# Mutating a minibinder against a DUF4468 domain-containing protein

The target, a DUF4468 domain-containing protein from Epilithonimonas: MEAHFSRSLFLAFVFFSASVFSQTSEIVKLLNGHLKNDLEIKTEYNHFGDTIRIVKPYTILGDILKVELEYKGENGHYIEEQEVSLNKITAIGKDINIILDTEESAVKINRKYIGKSNAKPEYNGVYNMFFTGIRFQKHNKHFGEAFQKAFEKQATK

The starting 89-residue binder: MLDDDDGIIQEIRQQEDGTVIVNAGYLDEENKDKEVTPEDYARILKAVERLFSRFEKKGVVQAIANVYVLEDGKFKKIEEIRYYFEKKQ

Predicted complex (target, then binder):
Amino acid sequence: MEAHFSRSLFLAFVFFSASVFSQTSEIVKLLNGHLKNDLEIKTEYNHFGDTIRIVKPYTILGDILKVELEYKGENGHYIEEQEVSLNKITAIGKDINIILDTEESAVKINRKYIGKSNAKPEYNGVYNMFFTGIRFQKHNKHFGEAFQKAFEKQATK
Amino acid sequence: MLDDDDGIIQEIRQQEDGTVIVNAGYLDEENKDKEVTPEDYARILKAVERLFSRFEKKGVVQAIANVYVLEDGKFKKIEEIRYYFEKKQ
């Protein structure tokens, strides 16, 4: 199982991540669990808005929270990668779609447009808010409280 | 004061230029074919205004609210409200 030195950086990262992941894993578990559930519920009830598909689920690598979602709707068809450093998340918006408030320009966005009609295939930008993709507020009400507690636990380290 | 559990705000998205799109309406199944009254419209506007206040505080320069109804199993846009947030001195 263990190849010790040629992969020591990778193995050290894995061991360190497992140790830290008991807490950051809760953040990822909450995000992935609620996102998956939200997308299933929306499909059953004539979901309004863009169709969303998970391309890469939420992960945390180092301090970077990252997700990749495919959007299809009236704003086009694109794959969007969002990433933000956890220490730049300042609050959780609990009164509308699950949105993470962040420091100014803390959220990095990459969009890759799909389809033959796009003359501009890729966009890179920065935002002041992180959009989780979790949209159905009625079924995700308690998510914000749980996420806040998990996040505060991490921040006190 | 507005309770987001009323099911009025359905989607919030941000465009490449930083514009925030708000999609609103009584769009769940129990409101199928609901006729939007002036009172309903006022409720939608109030919910949108609360969101716009938050977006202004986050440095958003422009927001667009789209009001939809669910009609014959399809979402139909009935109103588009554009707002440009003025910079304070």
């Amino acid at each position: 199982m263990e190849a010790h030195f040629s992969r020591s950086l990778f193995l050290a990262f894995v061991f360190f991540s497992a140790s830290v992941f008991s807490q950051t894993s809760e953040i990822v578990k909450l995000l992935n669990g609620h996102l998956k559930n939200d997308l299933e519920i929306k499909t059953e009830y004539n979901h309004f808005g863009d169709t969303i598909r998970i391309v890469k689920p939420y992960t945390i690598l180092g301090d970077i929270l990252k997700v990749e979602l495919e959007y299809k709707g009236e704003n086009g068809h694109y794959i969007e990668e969002q990433e933000v450093s956890l220490n730049k998340i300042t609050a959780i918006g609990k009164d509308i779609n699950i949105i993470l408030d962040t420091e100014e320009s803390a959220v990095k966005i990459n969009r890759k447009y799909i389809g033959k009609s796009n003359a501009k295939p890729e966009y890179n930008g920065v935002y002041n808010m992180f959009f989780t993709g979790i949209r159905f507020q009625k079924h995700n009400k308690h998510f914000g409280e749980a996420f806040q507690k998990a996040f505060e636990k991490q921040a006190t380290k | 004061m507005l309770d987001d559990d009323d099911g009025i705000i359905q989607e919030i998205r941000q465009q490449e230029d930083g514009t925030v799109i708000v999609n609103a309406g009584y769009l769940d199944e129990e409101n199928k074919d609901k006729e939007v009254t002036p009172e309903d419209y006022a409720r939608i506007l109030k919910a949108v205004e609360r969101l716009f206040s938050r977006f202004e505080k986050k440095g958003v320069v422009q927001a667009i609210a789209n009001v939809y109804v669910l009609e014959d199993g399809k979402f139909k846009k009935i109103e588009e409200i554009r707002y440009y947030f003025e910079k304070k001195q």

The binder's first strand lies along target D50, Y71, R111 and F131. Its first helix faces target D95, D101 and M129, while several other side chains surround target F48.

All complexes here are modeled, and all binding outcomes are predictions drawn from them. Each trial mutates the best binder so far, called the reference.

## Trial 1: D to E at position 40, F to M at 52, S to K at 53

Judged against the starting design, this variant's predicted hold on the target is firmer. None of these first-helix positions touches the target steadily, before or after, so contacts do not explain the gain. All three mutations enter the reference.

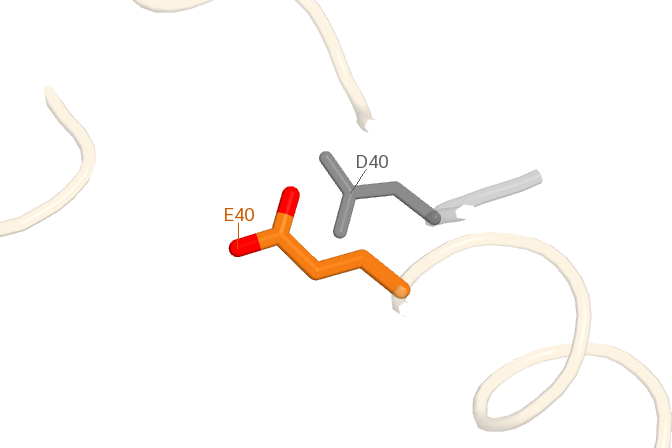
D to E at position 40, with no target residue near enough to draw; close-ups show old side chains gray, new ones orange and target residues blue. These views use one predicted model apiece and draw its polar contacts as dashes; a bond that most other predictions lack is treated as absent in the text.

## Trial 2: E to R at position 16

Compared with the reference, this binder shows essentially no change in predicted affinity. In this loop, E16 hydrogen-bonds to target Y113 and pairs with K120. Arginine instead packs against Y113 and bonds to the K120 backbone, perhaps an even trade. The reference stands.

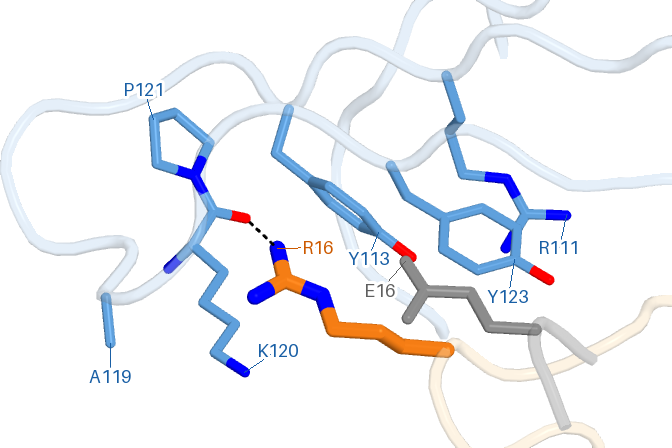
E to R at position 16, with target Y113, K120 and Y123.

## Trial 3: L to V at position 2, Q to K at 62

Per the model, this pair probably enhances recognition of the target. Loop residue L2 rests on target K94, whereas valine makes no lasting contact. Position 62, in the third strand, makes none either way. The gain is unexplained, and both mutations carry forward.

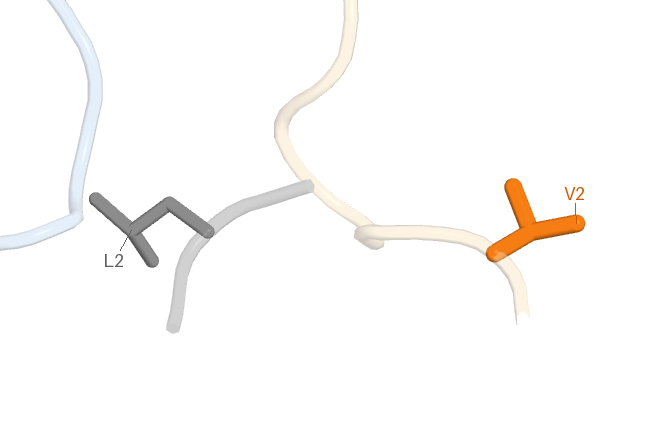
L to V at position 2, the old binder overlaid on the new pose, with no target residue near enough to draw.

## Trial 4: R to V at position 13, Y to Q at 68, L to K at 70

Carrying these mutations, the binder is impaired in predicted binding. First-strand R13 forms salt bridges with target D50 and E80 and a hydrogen bond with Y78; valine only packs against N75. In the third strand, position 68 still meets target F48 and 70 stays out of contact. Losing arginine is a plausible but unisolated cause. None is kept.

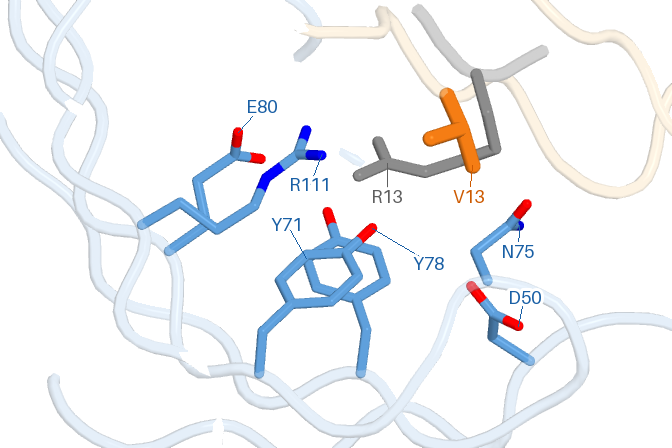
R to V at position 13, with target D50, N75, Y78 and E80.

## Trial 5: E to Q at position 16, Y to I at 68

Predicted affinity here is severely compromised. Q16 keeps the hydrogen bond to target Y113 but loses K120 and Y123. I68 still touches target F48, though without a ring, and the pose shifts. Since arginine is tolerated at 16, the lost tyrosine may matter more. Both are dropped.

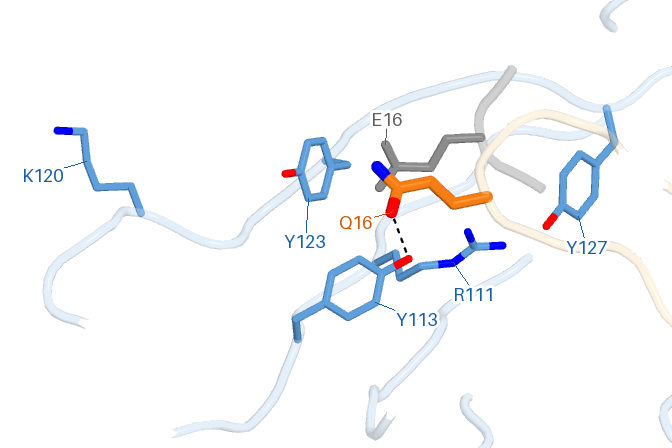
E to Q at position 16, with target R111, Y113, K120 and Y123.

## Trial 6: F to I at position 75

Grafting this mutation onto the reference loosens its modeled grip. Fourth-strand F75 packs against target N46 and F48; isoleucine meets Y45 and F48. A flat ring probably fits this target loop better than a branched chain. F75 stays.

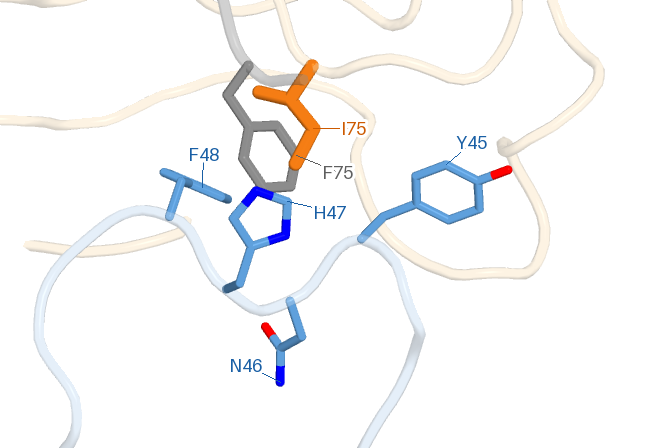
F to I at position 75, with target Y45, N46 and F48.

## Trial 7: Q to P at position 14

Against the reference, this variant's predicted hold is much firmer. Like glutamine, proline packs against target Y127 and F131 and makes a backbone hydrogen bond to R111. The pose shifts: binder D5 and I8 reach target I96 and D6 pairs with K141, while binder R13 loses its salt bridge to D50. Proline's rigid, nonpolar ring may suit the aromatic patch and settle the first strand. P14 joins the reference.

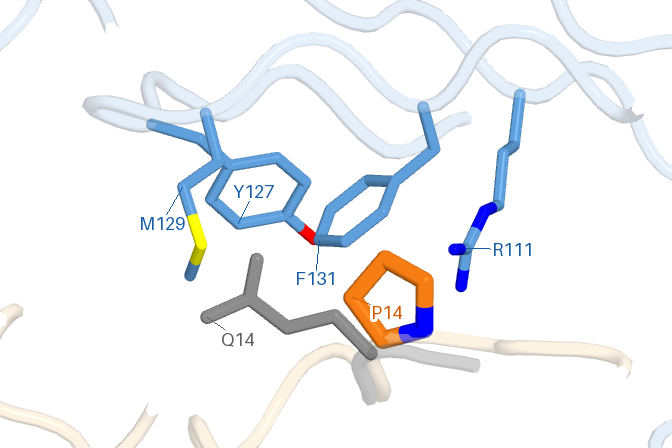
Q to P at position 14, with target R111, Y127 and F131.

## Trial 8: D to S at position 5, D to T at 6, K to M at 32

This binder shows about the same computed affinity as the reference. All three positions lie in loops. S5 gives up packing on target I96, T6 loses the K141 salt bridge, and M32 keeps lysine's contact with Y45. Relieving repulsion between binder D5 and target D95 may offset the losses. None carries forward.

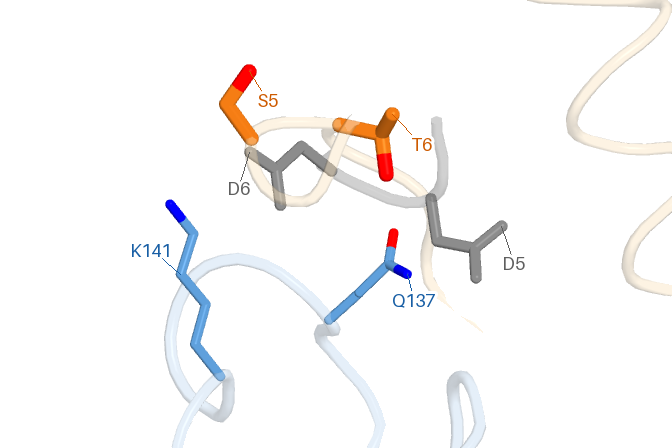
D to S at position 5 and D to T at 6, the old binder overlaid on the new pose, with target Q137 and K141.

## Trial 9: I to Q at position 21

The model suggests this mutation leaves recognition intact. Second-strand I21 only grazes target N75, and glutamine hydrogen-bonds to it. Such a bond may merely replace one with water. I21 stays.

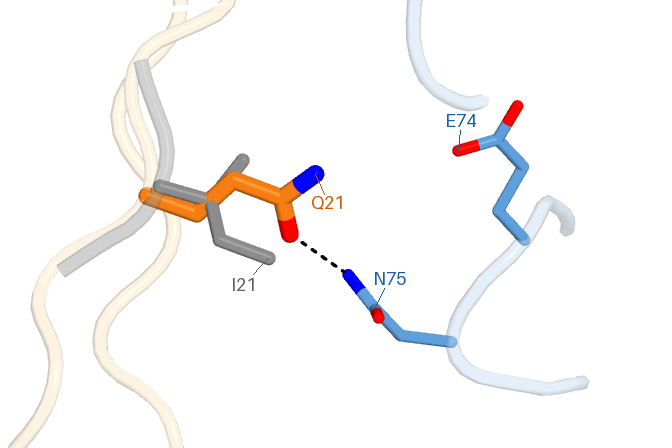
I to Q at position 21, with target E74 and N75.

## Trial 10: A to K at position 47

With this lysine, the binder is greatly impaired in predicted binding. A47, in the first helix, brushes target I96; lysine finds no steady partner. Binder D5 also loses I96, and D6 its bridge to K141. A long, charged chain may fit poorly beside this nonpolar residue. A47 stays.

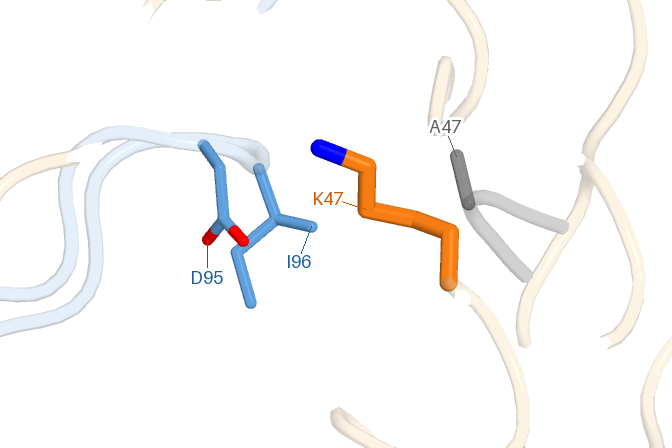
A to K at position 47, with target D95 and I96.

## Trial 11: A to V at position 24

Predicted affinity is essentially unaltered. Both residues at this second-strand position only skim target F48, so the added bulk apparently finds little to grip. The reference stands.

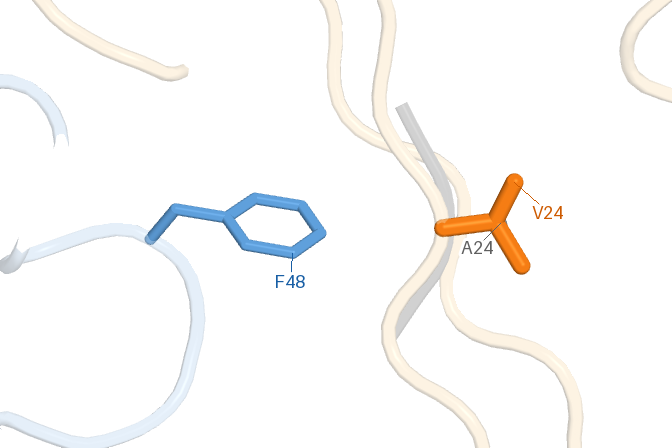
A to V at position 24, with target F48.

## Trial 12: F to M at position 55

This substitution leaves the modeled grip about the same. Both side chains pack from the first helix against target M129, suggesting that nonpolar bulk suffices without a ring. F55 stays.

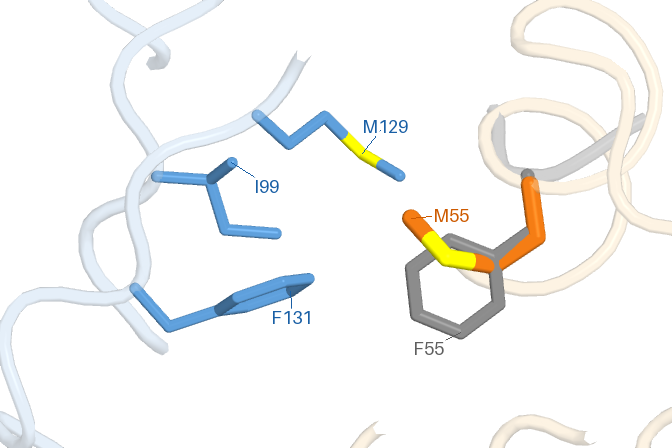
F to M at position 55, with target I99, M129 and F131.

## Trial 13: E to Q at position 11

The variant's predicted hold is neither firmer nor looser. First-strand E11 forms salt bridges with target K42 and R135 but sits near acidic D50. Glutamine keeps the hydrogen bond to the D50 backbone while shedding both attraction and repulsion, which may cancel. E11 stays.

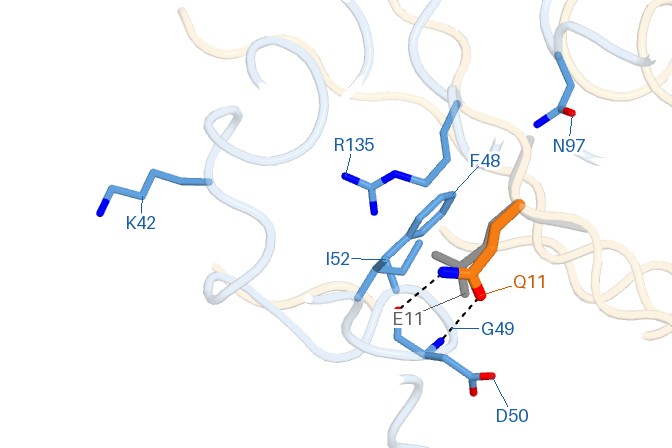
E to Q at position 11, with target K42, D50 and R135.

## Trial 14: P to Q at position 14, M to F at 52

Relative to the reference, these reversions bring a large loss of predicted affinity. Q14 adds a backbone hydrogen bond to target Y127, but the pose shifts and binder D5 leaves target I96. Position 52 remains out of contact. This mirrors trial 7, pointing to the lost proline, though F52 may contribute. Neither is kept.

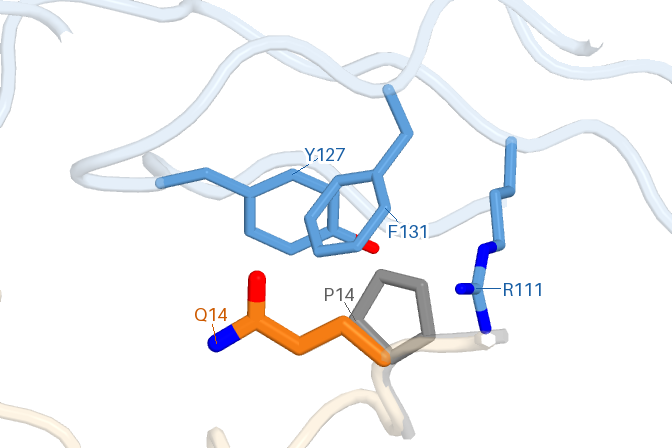
P to Q at position 14, with target R111, Y127 and F131.

## Trial 15: E to T at position 16, R to K at 50

In the model, this pair probably impairs recognition. T16 loses the hydrogen bond to target Y113. In the first helix, R50 forms a salt bridge with target D95, which lysine hardly reaches, so positive charge alone does not preserve that contact. Either loss could be responsible, and both mutations are dropped.

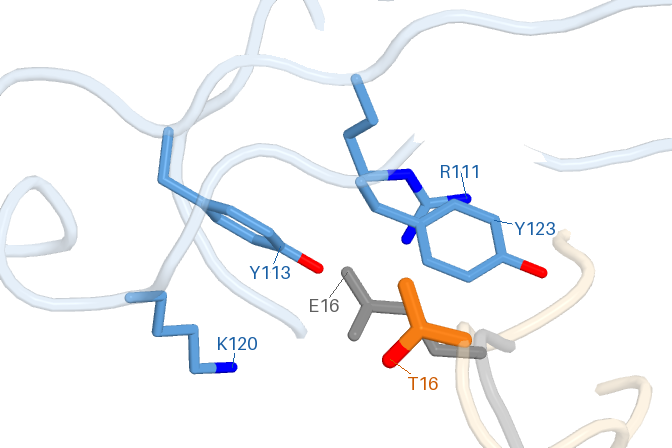
E to T at position 16, with target R111, Y113 and Y123.

## Trial 16: K to H at position 58

Carrying histidine, the binder is about unchanged in predicted binding. Both residues, in the first helix, hydrogen-bond to target N128 and pack against M129. Histidine exchanges a bond to the T102 backbone for one to D101, apparently an equal swap. K58 stays.

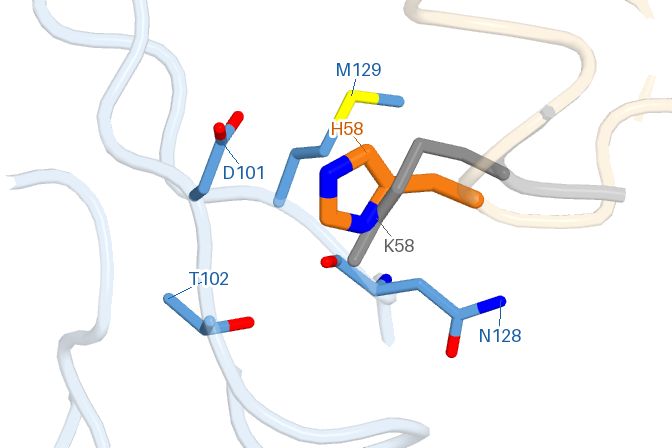
K to H at position 58, with target D101, T102, N128 and M129.

## Trial 17: L to M at position 27

Computed affinity is effectively unaltered. Loop residue L27 lies against target Y45, H47 and F136. Methionine loses H47 but keeps the others, which seems to be enough. L27 stays.

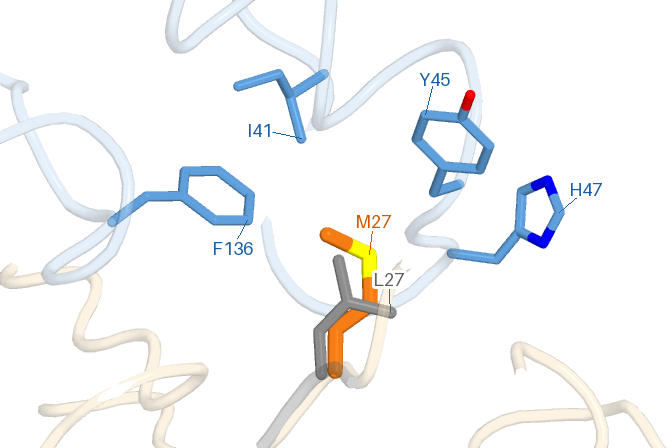
L to M at position 27, with target Y45, H47 and F136.

## Trial 18: R to N at position 13, R to E at 50, F to Q at 75

Adding these mutations to the reference greatly loosens its predicted grip. N13 loses arginine's bonds to target Y71, Y78 and E80. E50 loses target D95, which its charge would repel, and Q75 retains only F48. The pose shifts, and no single mutation can be blamed. None is kept.

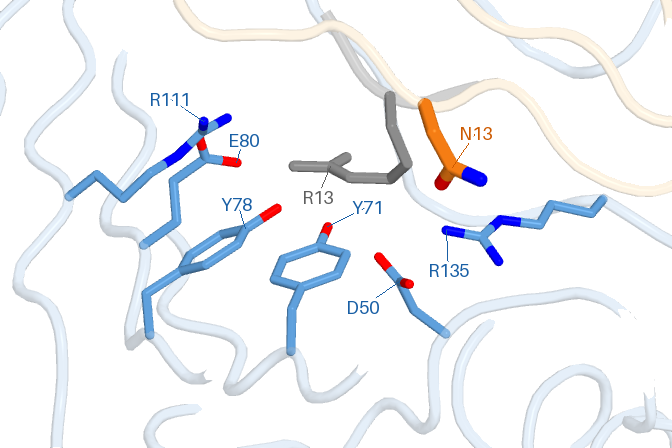
R to N at position 13, with target D50, Y71, Y78, E80 and R135.

## The best design

The trial 7 design is best overall, predicted to bind far better than the start through a confidently modeled interface. It carries V2, P14, E40, M52, K53 and K62.

Its sequence: MVDDDDGIIQEIRPQEDGTVIVNAGYLDEENKDKEVTPEEYARILKAVERLMKRFEKKGVVKAIANVYVLEDGKFKKIEEIRYYFEKKQ

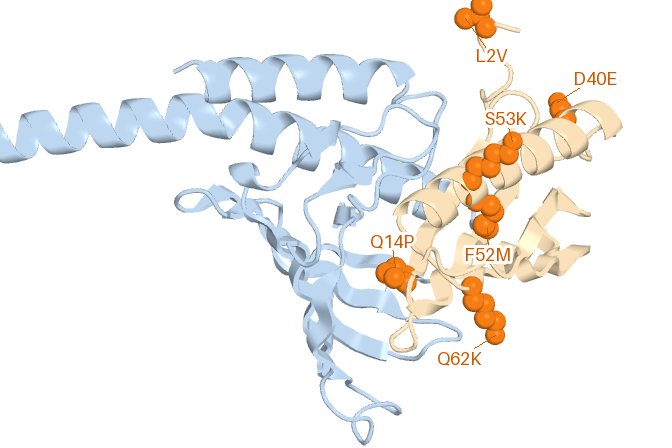
The final complex, target pale blue and binder pale orange, with side chains that differ from the start as orange spheres.

## What this target wants

The predictions favor proline at binder position 14, against target Y127 and F131, and phenylalanine at 75, against the F48 loop. They favor a small residue at 47 beside target I96, where lysine should be avoided.

With less certainty, because these positions change only alongside others, they favor R13 facing target Y78 and E80, R50 facing D95, and Y68 on F48. Short or uncharged replacements at 13, an acid at 50 and nonaromatic residues at 68 appear only in designs predicted to be weaker.

Elsewhere the models allow more choice: leucine or methionine at 27, phenylalanine or methionine at 55, and hydrogen-bonding side chains at 11 (E or Q), 16 (E or R) and 58 (K or H). An added hydrogen bond alone is no assurance of a predicted gain.